# Fitting an antibody Fv to the helical face of a Fido domain

A helical surface that mixes aromatic and aliphatic side chains with lysines and glutamates poses a chemical problem: a binder must cover the greasy patches without stranding polar groups away from water. The target here, a Fido domain-containing protein from the bacterial candidate phyla, presented such a surface. All structures and binding changes below were predicted by computation, and none was observed experimentally.

Target sequence: MRTKRMTVKEVEYVAFSFAQKLMTYDEPIPEFGTRFPNILESCIDTPFMQFNRKDLYRGLIGKASALFYFMIKNHPFQNGNKRIAVMTVLYLFHKNGKWIKMSNEDLYNFAKGIARSKPTSREKIIIQIQRTLKKYTIDLKDT

Starting Fv: VH: QITLKESGPTLVKPTQTLTLTCTFSGFRLSIFGVAVSWIRQPPGKALEWLASIDGGDDKSYNPSLKSRLTVTKDTSKNQVVLTMTNMDPVDTATYYCAREVLFTASYWGQGTLVTVSS VL: DIQMTQSPSSLSTSVGDRVTITCRASQDIYFALAWYQQKPGKAPKLLIYDATSLQSGVASRFSGSGSGTDFTFTISSLQPEDVATYFCQQAYILSLTFGQGTKLEIK

A model of the two together, with the target as the first chain:
Amino acid sequence: MRTKRMTVKEVEYVAFSFAQKLMTYDEPIPEFGTRFPNILESCIDTPFMQFNRKDLYRGLIGKASALFYFMIKNHPFQNGNKRIAVMTVLYLFHKNGKWIKMSNEDLYNFAKGIARSKPTSREKIIIQIQRTLKKYTIDLKDT
Amino acid sequence: QITLKESGPTLVKPTQTLTLTCTFSGFRLSIFGVAVSWIRQPPGKALEWLASIDGGDDKSYNPSLKSRLTVTKDTSKNQVVLTMTNMDPVDTATYYCAREVLFTASYWGQGTLVTVSS
Amino acid sequence: DIQMTQSPSSLSTSVGDRVTITCRASQDIYFALAWYQQKPGKAPKLLIYDATSLQSGVASRFSGSGSGTDFTFTISSLQPEDVATYFCQQAYILSLTFGQGTKLEIK
């Protein structure tokens, strides 16, 4: 079964259904119209790209890890990028029958660590994200 | 495997307080996005959501019933408890607990019929 | 509050027929819709979540479509064991709201 994709409409849904309502740490999520549309589209599309007819990022873990990294580091929103990135990855897992066995606090601290990382070696950081997600991935039926 | 089971009285007199316990296994409330909800169904009628609670102790209540409802949890026992005050014959229903992820009730207990009568 | 209007309220059809049930939300709920099956005396069973995603262990003849305010549940070829009440549920806000249900019968 191929990994189901994300769309811009689904990220809007995630931002205002989940990130704003379930992760209330900071200022409210800005209006969706204030986003940087080209950056957001790139963040969403790049994890699902192919090179030489092979996935650039393999499987759910590969795609979710790239998505998480890009949405945190590339700042598609004026604010709330960490919170939206967490919920977007969780929603991607949900669509694919999976979940992440981490607490609210652990997920947000994970996102903060990514945000603080040096930009010089994104592939190393993405691999570290993959290892963490692989460790904590569970079937949705087992949550 | 995920299981949930409702326990408590099956017969309650008008004005009394109903206390139901949901005992669950196969999942943990400490996982973000996971909650337990209480949902009831009067005989032959639609499902009505009552309350939800997650691992962070965030609680949500049906606004029309909020003054009568309390939901609590004991995470160490894998239990969620619903209390509903001032019971009335119209509250006769099957009461379910369910595991909720992103506001969708994915696994349900078998339900317990609570009859409210003199 | 989000109201869920389901139609039809009842439906009688033959084995092998295509069944379609609709659900309308009182406001945009994006993709936040679930479909449940409930047989008499049993707890509801989740069939479809996020409008189109099939729950694990659910037969492929069941499907969902739609977004926004208008949603459709389909059984591609009705089987005898599909006799049940079906209802939708909005999963957009914490106050879970269910449709009134569609009772499905054979013949």

The prefixes H: and L: mark the binder's heavy and light chains, each numbered sequentially rather than by an antibody scheme. Unprefixed residues belong to the target.

## The heavy-chain loops

The H:F27->S/H:F32->S variant was predicted to leave the binder far less able to bind, so the start remained the current lead. In CDR-H1, H:F32 had nestled among L22, M23, M87, L90, S103, N104 and L107, its backbone hydrogen-bonding to W99 and M102, while H:F27 only grazed T143. The variant could not be placed reliably. Emptying that largely hydrophobic pocket was a plausible cause, although neither mutation was tested alone.

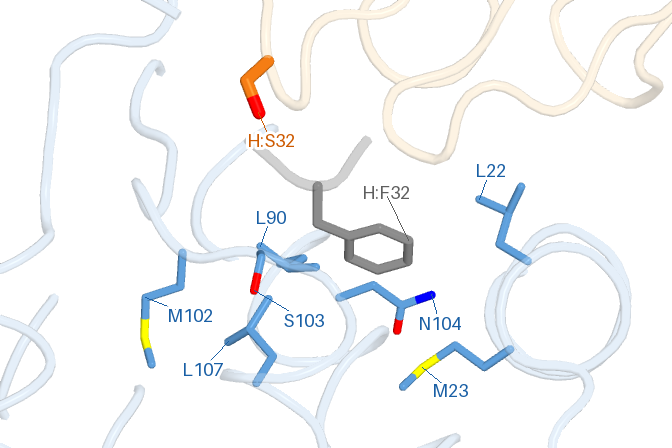
H:F32->S laid onto the earlier pose near L22, M23, L90 and L107, with the old side chain gray, the new one orange and target residues blue. Each close-up shows one of several predicted models, with close polar atoms joined by dashes; the text follows the consensus of the predictions, so the two can differ.

The H:V101->L change seemed to help predicted binding, and this variant became the current lead. The CDR-H3 valine had rested against W99 and L140. Leucine kept both and also reached H94, suggesting that its extra carbon filled space at little cost. Elsewhere, L:F31 gained Y13, H:R99 moved a hydrogen bond from the backbone of L140 to that of T143, and contacts with K141 and D142 lapsed.

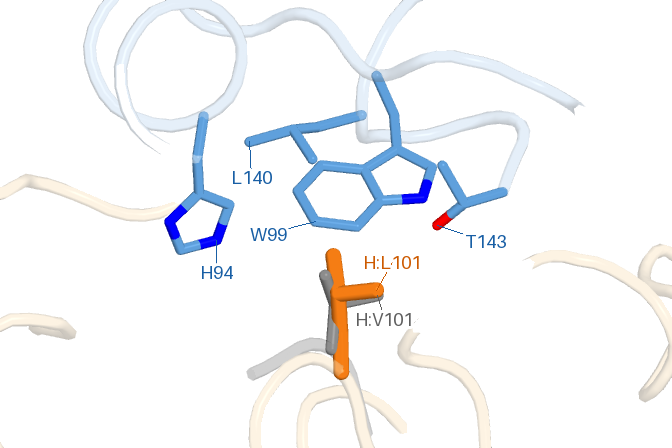
H:V101->L with H94, W99, L140 and T143.

With H:L102->Y/L:Y92->E in place, the binder appeared in the model to fall far short of the current lead, and the pair was dropped. H:L102 had lain against F18, H94 and W99, while L:Y92 touched S17 and bonded through its backbone to K21. No dependable pose emerged, so crowding by the tyrosine and a poorly accommodated glutamate both remained possible.

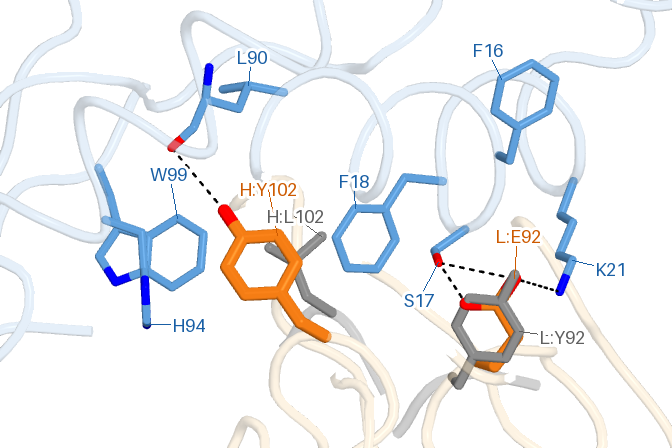
H:L102->Y/L:Y92->E with S17, F18, K21, H94 and W99.

## CDR-L3 and its neighbors

The L:Y92->T/L:I93->Q variant was predicted to bind better and became the current lead. Threonine gave up S17 but kept the hydrogen bond from its backbone to K21. Glutamine, like isoleucine before it, only brushed K21. A polar side chain may have been more comfortable beside that lysine, but the contacts did not explain the gain.

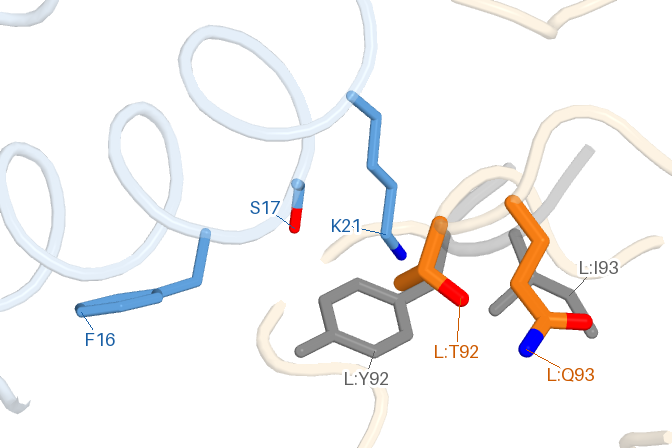
L:Y92->T/L:I93->Q with F16, S17 and K21.

The L:A32->G/L:T92->Y change seemed to improve modelled binding, and both mutations were carried forward. Glycine nearly gave up alanine's contact with Y13. The restored tyrosine now spread across Y13, F16, S17 and K21, with hydrogen bonds to the F16 backbone and from its own backbone to S17. Removing the methyl group may have made room for this arrangement, though the pairing left the credit undivided. H:F32 also picked up V86.

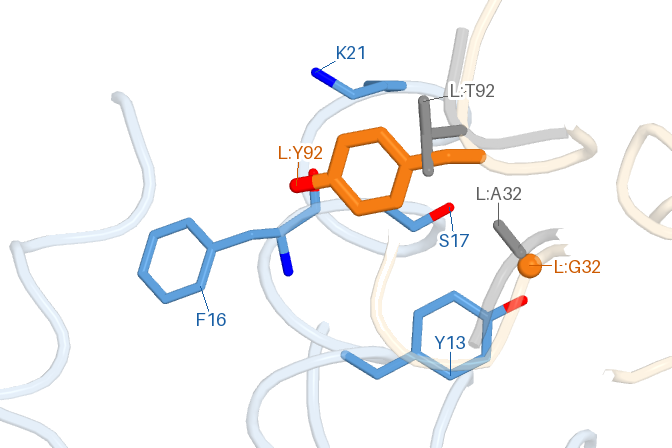
L:A32->G/L:T92->Y with Y13, F16, S17 and K21.

With H:F27->R/L:Y92->L in place, the binder was computed to underperform the current lead. Leucine still met Y13 and F16, but lost the packing against S17 and K21 and the hydrogen bond to F16. The arginine found no lasting partner. Poorer coverage of the helix was a reasonable explanation, although losing H:F27 could also have mattered.

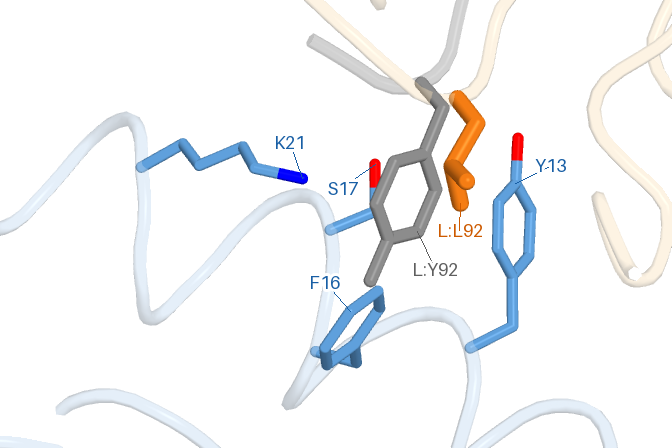
L:Y92->L with Y13, F16, S17 and K21.

The H:L102->Y/L:Y92->V variant was expected to be far less able to bind and was set aside. H:Y102 kept leucine's partners, added M87 and Y91, and hydrogen-bonded to the M87 backbone, while L:V92 lost F16 entirely. Both variants carrying H:Y102 fared badly, hinting that its extra contacts came with strain, but both also changed L:Y92.

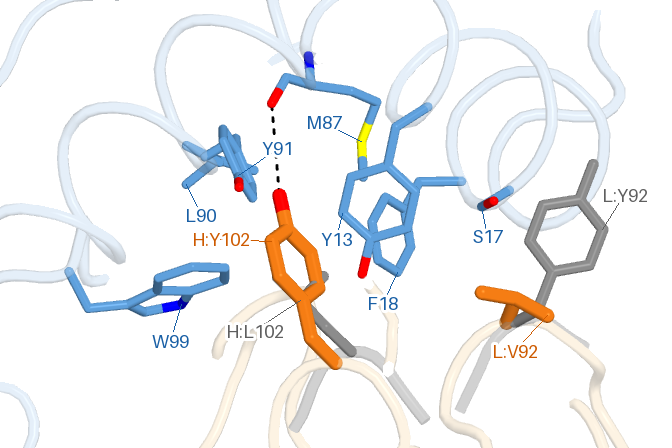
H:L102->Y/L:Y92->V with Y13, S17, F18, M87, Y91 and W99.

## The CDR-H1 pocket and the target's C-terminus

The H:F32->Q/L:S56->Y change seemed to do little to predicted binding, and the current lead stayed. Glutamine lost L22, M23, V86 and S103, but held M87, L90, N104 and L107, preserved the backbone hydrogen bonds and added a bond to N104. L:Y56 leaned on K141. Either gain might have offset the lost packing, so an aromatic ring did not appear essential in this pocket.

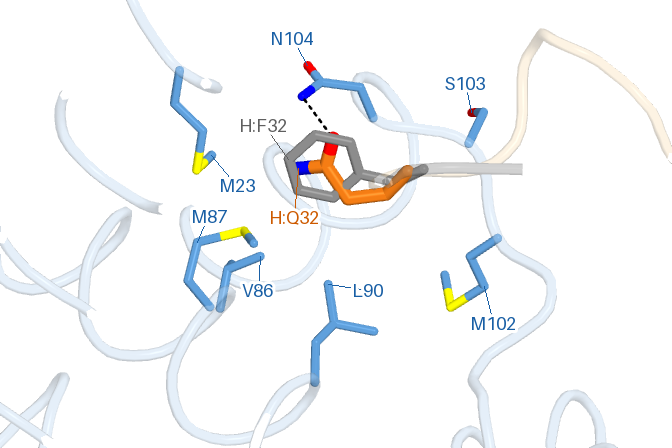
H:F32->Q with M23, V86, M87, L90 and N104.

With H:R99->S/L:Q93->W in place, the binder appeared to trail the current lead by a wide margin in predicted binding. Serine lost arginine's hydrogen bonds to the terminal T143. L:Q93 had by now formed a hydrogen bond to K21, which tryptophan exchanged for packing against F18 and L22, while H:F103 lost K21 and L22. Missing polar anchors or competition between the rings could have been responsible.

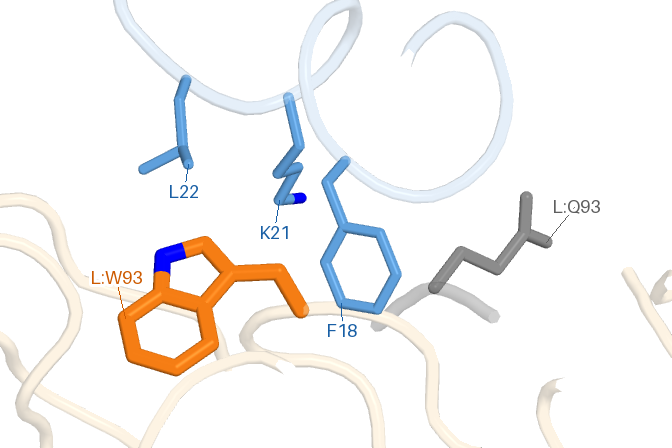
L:Q93->W with F18, K21 and L22, the old binder laid onto the new pose.

## CDR-L1 and the surrounding light-chain surface

The L:Y30->Q variant was predicted to leave the binder less able to bind. Tyrosine had covered K9, E12 and Y13 and hydrogen-bonded to E12. Glutamine retained only the packing against E12 and Y13. This single mutation suggested that the site preferred a broad ring with a hydroxyl able to reach the glutamate.

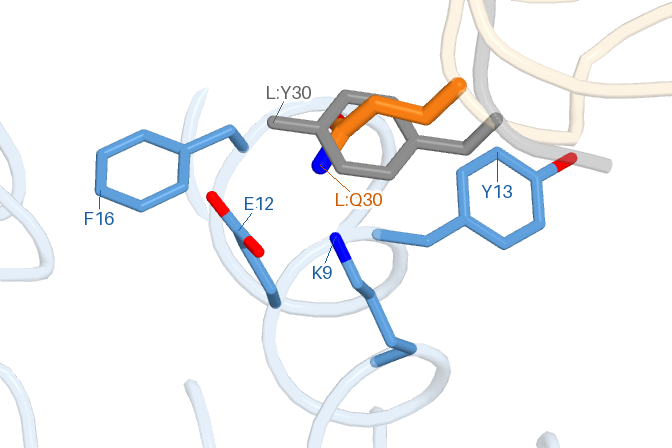
L:Y30->Q with K9, E12, Y13 and F16.

The L:T52->D change seemed to do essentially nothing to computed binding and was not kept. Neither side chain made lasting contact from this CDR-L2 position, so the new charge probably stayed in water.

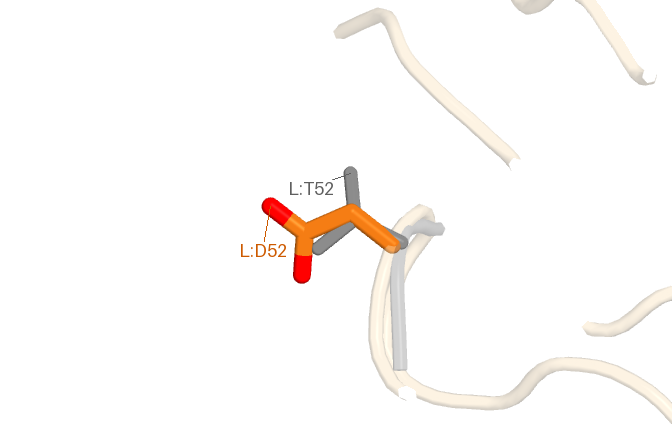
L:T52->D, with no target residue close enough to be drawn.

With L:G32->K in place, the binder was modelled as much weaker than the current lead. Where glycine had skimmed Y13, lysine pressed against it and hydrogen-bonded to Y91. However, the pose shifted, separating H:F32 from L22 and M23, and H:I31 from K101. The long, charged side chain apparently fitted only by disturbing contacts across the interface.

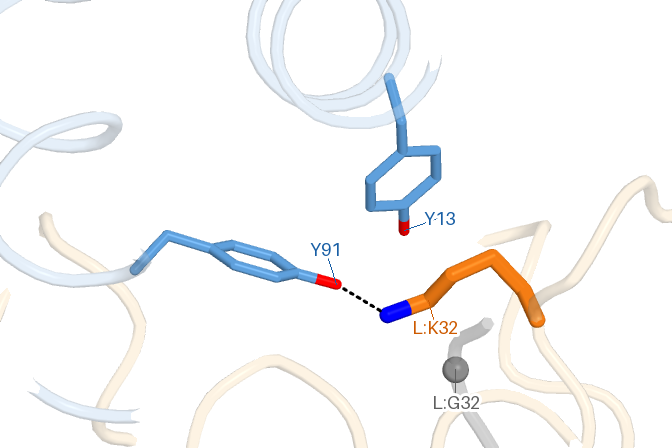
L:G32->K with Y13 and Y91.

The L:D28->Q/L:A91->L variant was expected to bind less well and was dropped. Neither L:D28 nor its replacement held a steady contact. L:A91 had lightly touched Y13, S17 and F18, yet the larger leucine engaged none of them. It may have disturbed loop packing, since L:Y30 lost K9 and H:F103 lost K21, but the cause remained unclear.

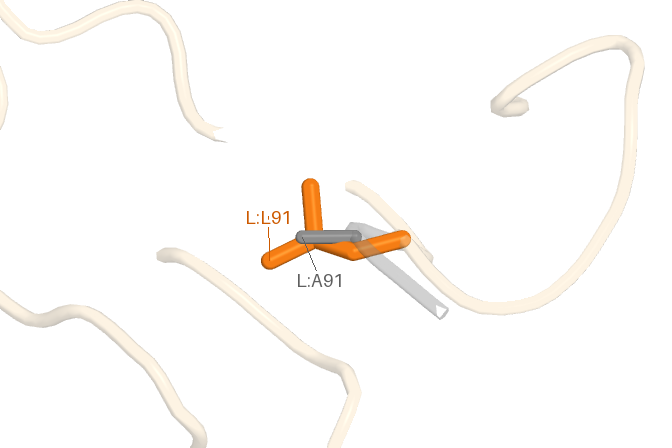
L:A91->L, with no target residue near enough to be shown.

## The patch around H94 and W99

The H:G26->Y/L:Y49->S change seemed to leave predicted binding about the same, and the current lead stood. H:G26 had grazed D142 and T143, whereas tyrosine found no stable partner. In the framework, L:S49 kept only a trace of tyrosine's contact with H94, and L:D50 lost its hydrogen bond to that histidine. These light-chain contacts therefore looked dispensable, at least in this pairing.

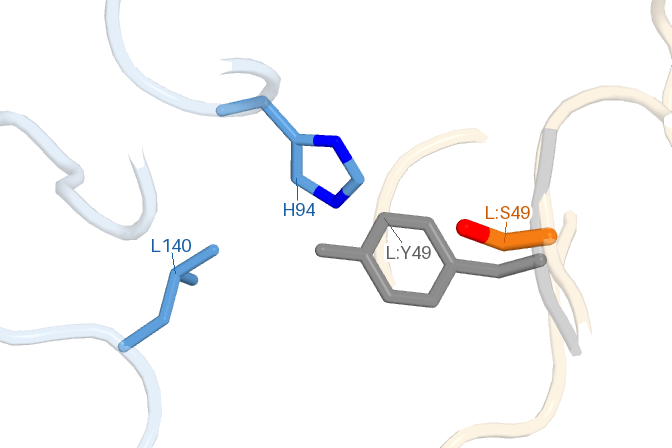
L:Y49->S with H94 and L140.

With H:L102->S in place, the binder appeared to fall far below the current lead in computed binding. Leucine had bridged F18, H94 and W99, but serine reached only F18. The small polar side chain probably left a gap among those rings, and no accompanying mutation could share the blame.

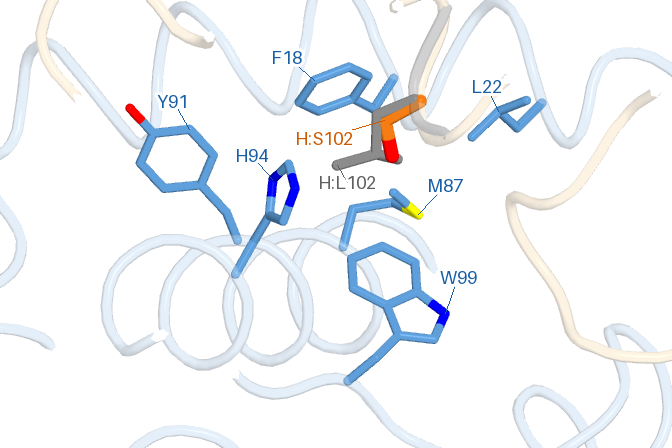
H:L102->S with F18, L22, M87, Y91, H94 and W99.

## The interface as a whole

The best design carried H:V101->L/L:A32->G/L:I93->Q, with L:Y92 back as it began. It was predicted to bind far better than the start, with a confidently modelled interface.

Final Fv: VH: QITLKESGPTLVKPTQTLTLTCTFSGFRLSIFGVAVSWIRQPPGKALEWLASIDGGDDKSYNPSLKSRLTVTKDTSKNQVVLTMTNMDPVDTATYYCARELLFTASYWGQGTLVTVSS VL: DIQMTQSPSSLSTSVGDRVTITCRASQDIYFGLAWYQQKPGKAPKLLIYDATSLQSGVASRFSGSGSGTDFTFTISSLQPEDVATYFCQQAYQLSLTFGQGTKLEIK

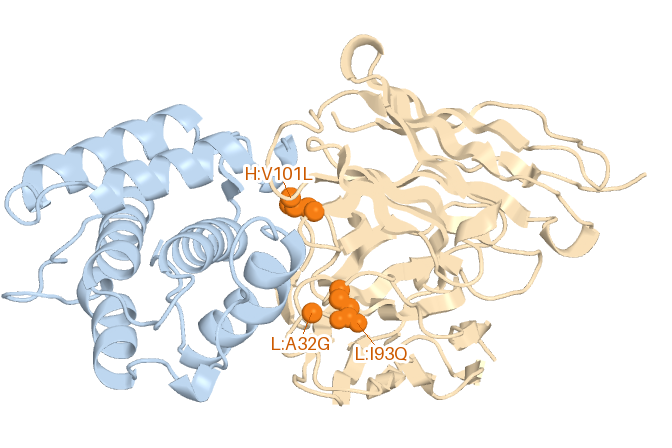
The final complex, with the target pale blue, the binder pale orange and side chains that differ from the start as orange spheres.

The predictions favored a hydrophobic CDR-H3, with H:L101 against W99 and H:L102 among F18, H94 and W99, together with an aromatic hydrogen-bond donor at L:Y30. Single mutations supported each of these. Paired mutations gave softer support to L:Y92 along the helix from Y13 to K21, a tiny residue at L:G32, and polar partners for T143 and K21 at H:R99 and L:Q93. At H:F32, the predictions favored a side chain long enough to reach M87, L90 and L107, whether phenylalanine or glutamine.

They argued most clearly against serine at H:L102 and lysine at L:G32, and more tentatively against serine at H:F32 or extra bulk at H:L102 and L:A91. New local contacts were no guarantee of better predicted binding when the rest of the interface had to move to allow them.